Engineer: The binder covers a surface of bacterial NADP-dependent 3-hydroxy acid dehydrogenase YdfG made of a short strand, the loop after it and neighbouring helices.

The target sequence is: MINNAGIMPLSKLSALKVAEWEQTINVNIRGVLHGIAAVLPGWTARGRGHVINLSSIGGRVVFPAAAVYCASKFAVQAISEGLRQETTCIRVTIVSPGVVESELALSISDEPTRQYMEDFRKIAIKPEAIAKAIAFAIDQPYDVDVSEIVVRPTASPY

The starting minibinder, 85 residues long, is: GLVSVSFRTETRRLPHKIGRATIDFRRTVGRIREPGLFVGNAPASDEPDPEQDARFERAVAEQLRLARLVVGLLVESRLRRLAAQ

Computed backbone of the complex, before any changes:
């Protein structure tokens, strides 16, 4: 299972975009939990599964305009580790990308923040790099759990 | 023998205003089936919001693109291993 359906509507907290905060928590945190809930009973009963959760480097550090997004990705880290500790038959992998070439930034409604993010897109890694990391984790022997992969642009200090 | 790969996608909503997209990848090599891939999803708000809906649909589209890339890489890896036997 790959839980990657995340959103990133960045803005400074002072912009008070409460509806965007609620959606971020709902998609990025509840989405992961509901994905786990859908597979966990059946996969535990069959004794095999692999849960792959997309966090971010924003799940390891916090950036300006990204407080709620980062909080959601920190939560994904905690949920993933909790699941890993509670099972002996399901592999759990956290994939933490840096800046990835994507259209998620187009959904940023705060214009100053959107302009700021355009500079990061210039050094973004391609989605293929994330897919290769995921494929590597899946392609291990079943008794080997790749617990976390961090994938950054070389040019990024973050 | 022949290598067969199956790819299946589904989207469903869970109860209580919870949306979920499911991707089930089945790759068959002989009699062995691969585990499915599952895309997590979250509820929309109680009221329609075109900006939120668009943001959510982009997130689902990104997940589907990523899942297709991963499946392609796994198929290639399995074919390479079979060719080496």

How do they meet?

Analyst: Every structure and binding effect here is a prediction from evaluating modelled interfaces, not a measurement. A binder strand pairs with the backbone of target Ile2, while the binder's helix lays Leu66, Val70, Leu73 and Leu74 over target Ala131, Ile134, Ala135 and Ile138. Each round mutates the parent sequence, the best binder so far.

Engineer: Does p.Val39Ala + p.Glu51Gln + p.Ser77Ala reduce the binder's hold on the target?

Analyst: Yes, the predicted hold is reduced. In the parent, strand residue Val39 grazes target Ile2. On the helix, Glu51 sits near the like-charged target Glu20, and Ser77 hydrogen-bonds to target Asp139. Glutamine should ease the repulsion, but alanine cannot keep that hydrogen bond. The variant has no reliable placement, so the cause is uncertain.

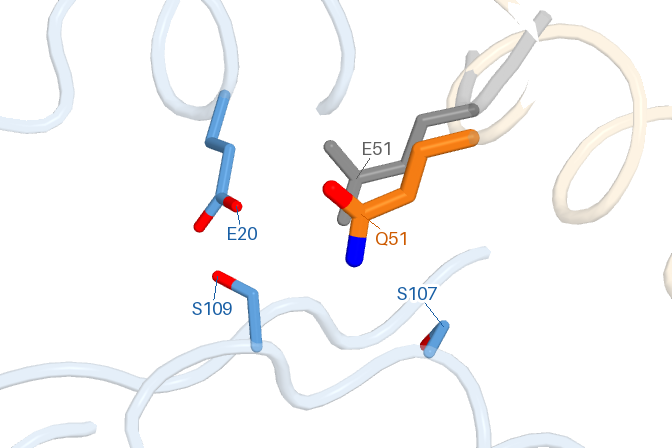
The p.Glu51Gln site with target Glu20, Ser107 and Ser109, showing the old side chain in gray, the new in orange and target residues in blue. In every panel, a dashed line is a polar contact in that particular model; the discussion ignores those that don't recur across predictions.

Engineer: How does p.Asn41Pro + p.Glu51Asn affect the bound state?

Analyst: It is predicted to be destabilised, with no dependable pose. Asn41, on the pairing strand, lightly touches target Gly31 and His34. Proline might distort that strand, outweighing any relief from neutralising Glu51.

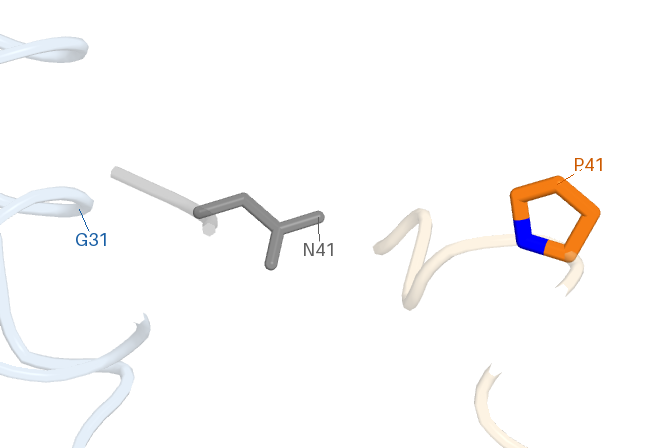
The p.Asn41Pro site by target Gly31, with the variant laid onto the parent's pose.

Engineer: Should I expect p.Phe38Asn + p.Val70Ile to boost binding?

Analyst: No, expect a decline. Phe38 rests on target Met1 and pairs with the backbone of target Ile2, while Val70 fits against target Ile2, Ala131 and Ile134. Asparagine gives up hydrophobic surface and isoleucine adds bulk. Either might hurt, but the new arrangement is too uncertain to tell.

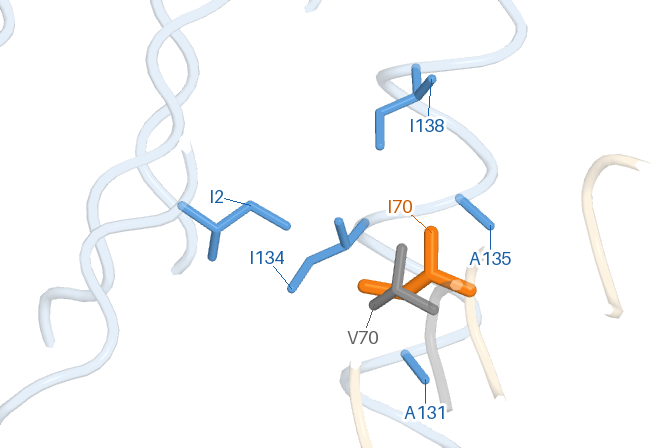
The p.Val70Ile site with target Ile2, Ala131, Ile134, Ala135 and Ile138.

Engineer: Is p.Gly40Ala likely to strengthen binding?

Analyst: Yes, the predicted gain is large, and this becomes the parent sequence. Gly40, in the pairing strand, skims target Ile2 and Asn3, and alanine only brushes target Asn4. However, the whole binder shifts. Its loop residue His16 gains a backbone hydrogen bond to target Asn26 and leans on target Asn26 and Arg30. Binder Glu51 leaves target Glu20, though binder Gln52 loses its contacts with target Gln23. Alanine is less flexible than glycine and may steady the strand in this better position.

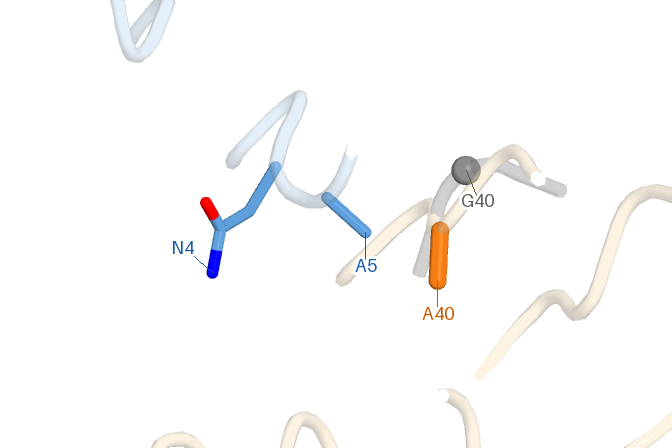
The p.Gly40Ala site by target Asn4 and Ala5, with the old binder laid onto the new pose.

Engineer: How does p.Val39Thr + p.Asn41Pro alter recognition of the target?

Analyst: Predicted recognition worsens greatly, and no credible pose emerges. In this parent, Val39 lies against target Met1 and forms backbone hydrogen bonds with target Ile2 and Asn4, while Asn41 bonds to the backbone of target Gly31. Threonine makes a greasy contact more polar, and proline has no hydrogen-bond donor. Both variants with Pro41 lose ground, though neither isolates it.

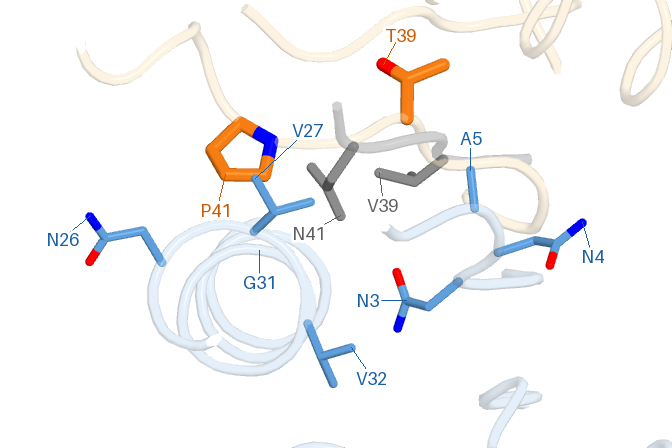
The p.Val39Thr + p.Asn41Pro sites near target Asn4, Ala5 and Gly31, with the variant laid onto the parent's pose.

Engineer: Is p.His16Thr + p.Leu37Phe + p.Ala40Phe likely to harm binding?

Analyst: Yes, severely, by prediction. Thr16 loses histidine's contacts with target Asn26 and Arg30 and only grazes target His34. On the strand, Phe37 keeps leucine's contacts with target Met1 and Ile2 and adds target Val39, but Phe40 finds no lasting partner. The binder shifts, bringing its Glu51 back beside target Glu20 and breaking the backbone bond from its Val39 to target Asn4. Together, the mutations appear to undo the improved fit.

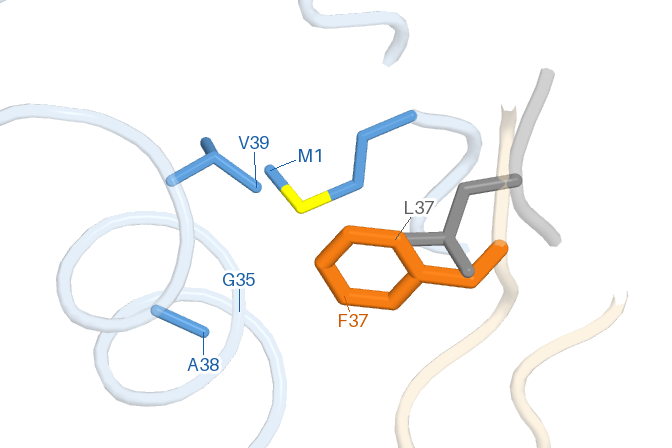
The p.Leu37Phe site with target Met1, Gly35, Ala38 and Val39.

Engineer: Does p.Arg27Lys + p.Leu69Gln loosen the hold?

Analyst: No, the predicted hold is about the same, so the parent stays. Strand residue 27 loses a faint contact with target Ile138. On the helix, Leu69 covers target Pro127, Glu128 and Ala131, whereas glutamine keeps only Glu128 and hydrogen-bonds to it. Binder Leu37 also reaches target Trp43. These gains may offset the lost packing.

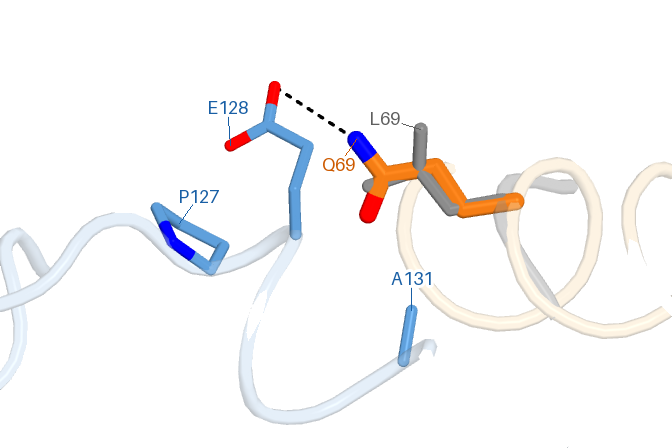
The p.Leu69Gln site with target Pro127, Glu128 and Ala131.

Engineer: What does p.Asp24His + p.Leu37Pro do to the bound state?

Analyst: It is strongly destabilised in the prediction, with no trustworthy pose. Strand residue Asp24 has no stable target contact, but Leu37 touches target Met1 and pairs with the backbone of target Ile2. Proline lacks a backbone NH and suits strands poorly, making it the likelier cause.

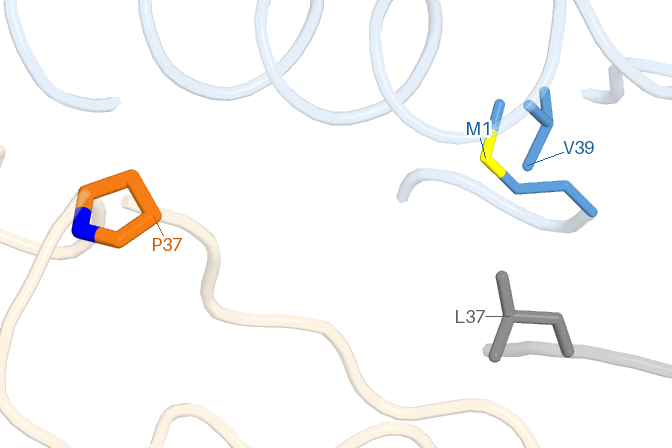
The p.Leu37Pro site by target Met1 and Val39, with the variant laid onto the parent's pose.

Engineer: Should I expect tighter binding from p.Leu14Val + p.Arg65Tyr + p.Leu73Ile?

Analyst: No, expect a steep decline. Strand residue 14 still touches target His34, and helix residue 73 still covers target Ala131, Lys132 and Ala135. Tyr65 replaces a salt bridge to target Glu128 with a hydrogen bond and meets target Pro127. The binder shifts, losing its His16 contacts and returning its Glu51 to target Glu20. Valine and isoleucine branch close to the backbone and might change the seating, but no single mutation can be blamed.

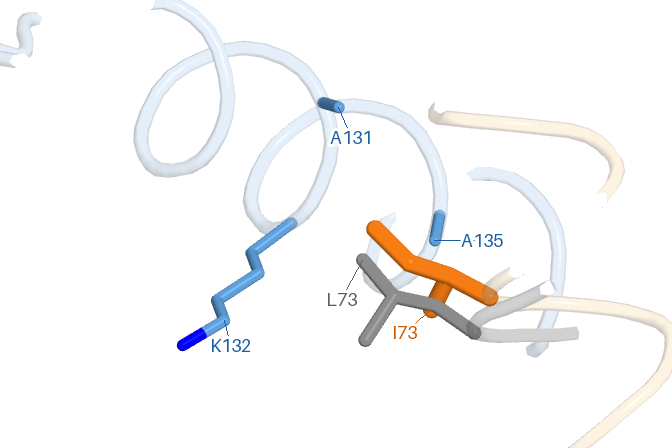
The p.Leu73Ile site with target Ala131, Lys132 and Ala135.

Engineer: Is p.Arg33Glu likely to strengthen binding?

Analyst: No, it is predicted to be about neutral and is not kept. Neither side chain at this strand position engages the target steadily, which probably explains why reversing the charge matters little.

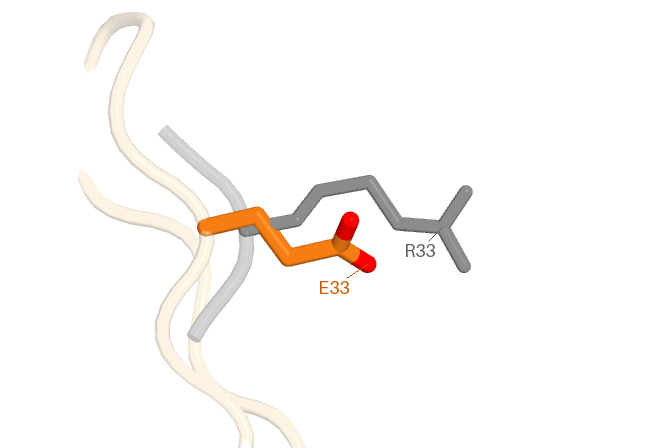
The p.Arg33Glu site, with no target residue close enough to draw.

Engineer: How does p.Arg27Tyr + p.Arg31Glu + p.Arg65Glu change recognition?

Analyst: Predicted recognition improves, and all three enter the parent sequence. Position 27 loses its slight touch on target Ile138, loop position 31 remains out of contact, and position 65 gives up its salt bridge to target Glu128. Binder Leu37 gains target Trp43, but that also happens in the neutral round with Gln69. The contacts do not explain this improvement.

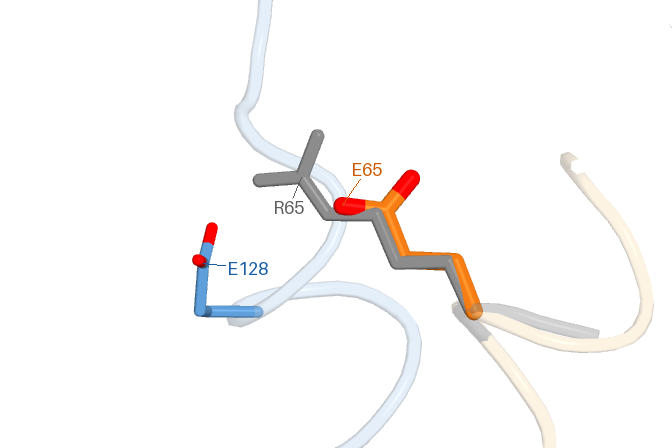
The p.Arg65Glu site with target Glu128.

Engineer: Is p.Val70Phe likely to be harmful?

Analyst: Yes, it is predicted to weaken binding. Valine sits on target Ala131 and Ile134, and phenylalanine reaches target Ile2 and Ile138 as well. Binder Ile18, Phe25 and Phe38 gain contacts too, while binder Leu37 loses target Trp43. More contact need not mean a better fit: the ring may crowd the space between helix and strand.

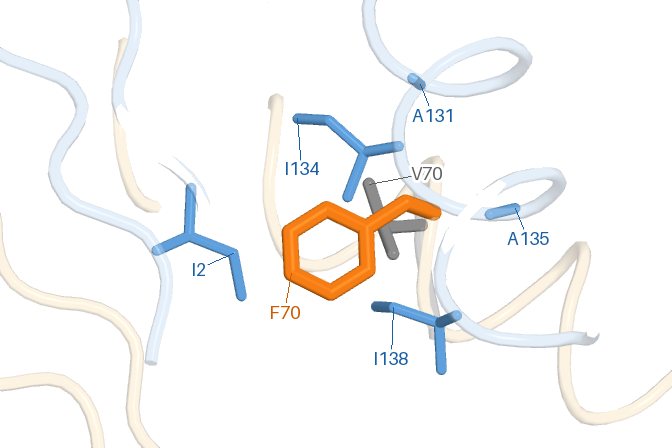
The p.Val70Phe site with target Ile2, Ala131, Ile134, Ala135 and Ile138.

Engineer: Does p.Asp24His + p.Glu57Arg reduce the hold?

Analyst: No, the predicted hold becomes firmer, and both join the parent sequence. Neither strand position 24 nor helix position 57 contacts the target steadily, before or after. An effect on the binder's own fold or charge is possible but unproven. Tolerance of His24 here points further to Pro37 as the earlier problem.

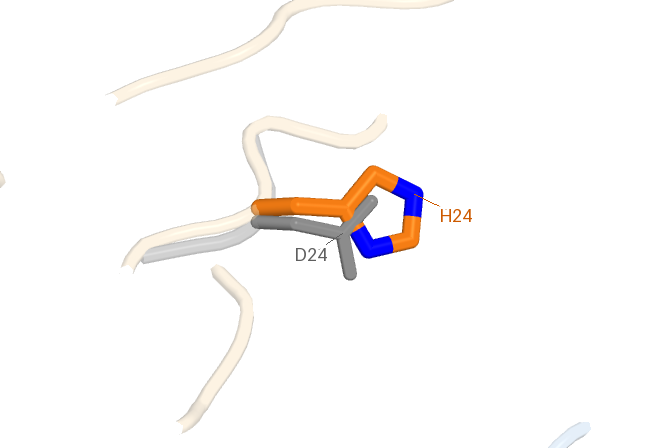
The p.Asp24His site, with no target residue close enough to draw.

Engineer: How would you characterise the bound state with p.Pro43Leu + p.Leu66Ile?

Analyst: It is predicted to be destabilised. Pro43, on the pairing strand, nestles against target Ile7, Gln23 and Val27, but leucine keeps only Gln23. Leu66 presses on target Ala131 and Ile134, which isoleucine merely skims. Binder His16 loses its backbone bond to target Asn26, and a new one from binder Asn41 to target Gly6 apparently cannot make up for the looser packing.

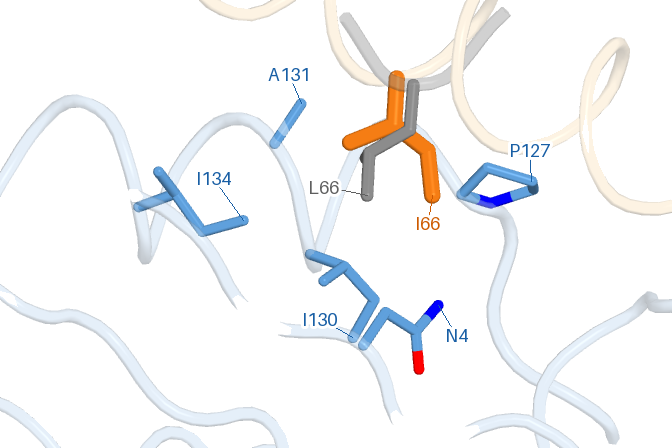
The p.Leu66Ile site with target Asn4, Pro127, Ile130, Ala131 and Ile134.

Engineer: Should I expect a boost from p.Leu37Val + p.Leu66Val?

Analyst: No, expect a decline. Val37 retains target Met1 and the backbone pairing with target Ile2 but loses target Trp43. Val66 only brushes target Pro127, Ala131 and Ile134. Leucine's longer reach probably matters, though the two effects cannot be separated.

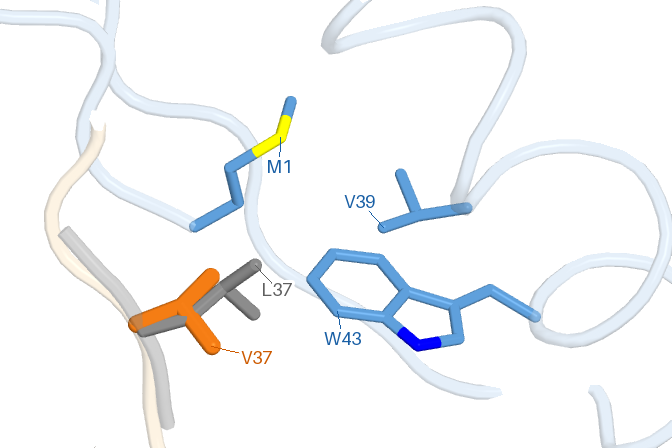
The p.Leu37Val site with target Met1, Val39 and Trp43.

Engineer: Which design is best overall?

Analyst: The one carrying p.Asp24His + p.Arg27Tyr + p.Arg31Glu + p.Gly40Ala + p.Glu57Arg + p.Arg65Glu. It is predicted to bind far better than the start, with a confidently modelled interface.

Its sequence is: GLVSVSFRTETRRLPHKIGRATIHFRYTVGEIREPGLFVANAPASDEPDPEQDARFRRAVAEQLELARLVVGLLVESRLRRLAAQ

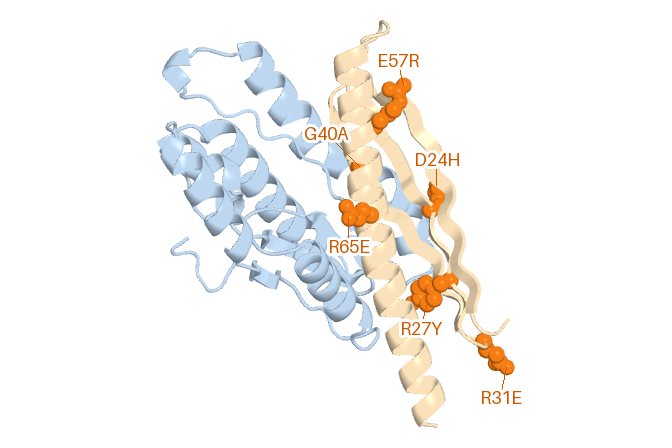
The final complex, with the target pale blue, the binder pale orange and side chains that differ from the start as orange spheres.

Engineer: What does this target want from a binder?

Analyst: The predictions favor a strand whose backbone pairs with target Ile2 and Asn4. On the binder, that goes with hydrophobic Leu37, Phe38 and Val39, a small alanine at 40, Asn41 bonding to target Gly31, and Pro43 against target Ile7, Gln23 and Val27. They also favor binder His16 against target Asn26 and Arg30, and binder Glu51 away from target Glu20.

The binder's helix does best with leucines at 66, 73 and 74 and a compact valine at 70, covering target Ala131, Ile134, Ala135 and Ile138. Its Ser77, Arg78 and Arg81 supply polar partners for target Asp139, whereas a salt bridge to target Glu128 appears dispensable.

They disfavor a ring at binder position 70. With less certainty, since these come in combinations, they also disfavor proline at 37 or 41, bulk at 40, and valine or isoleucine at 66.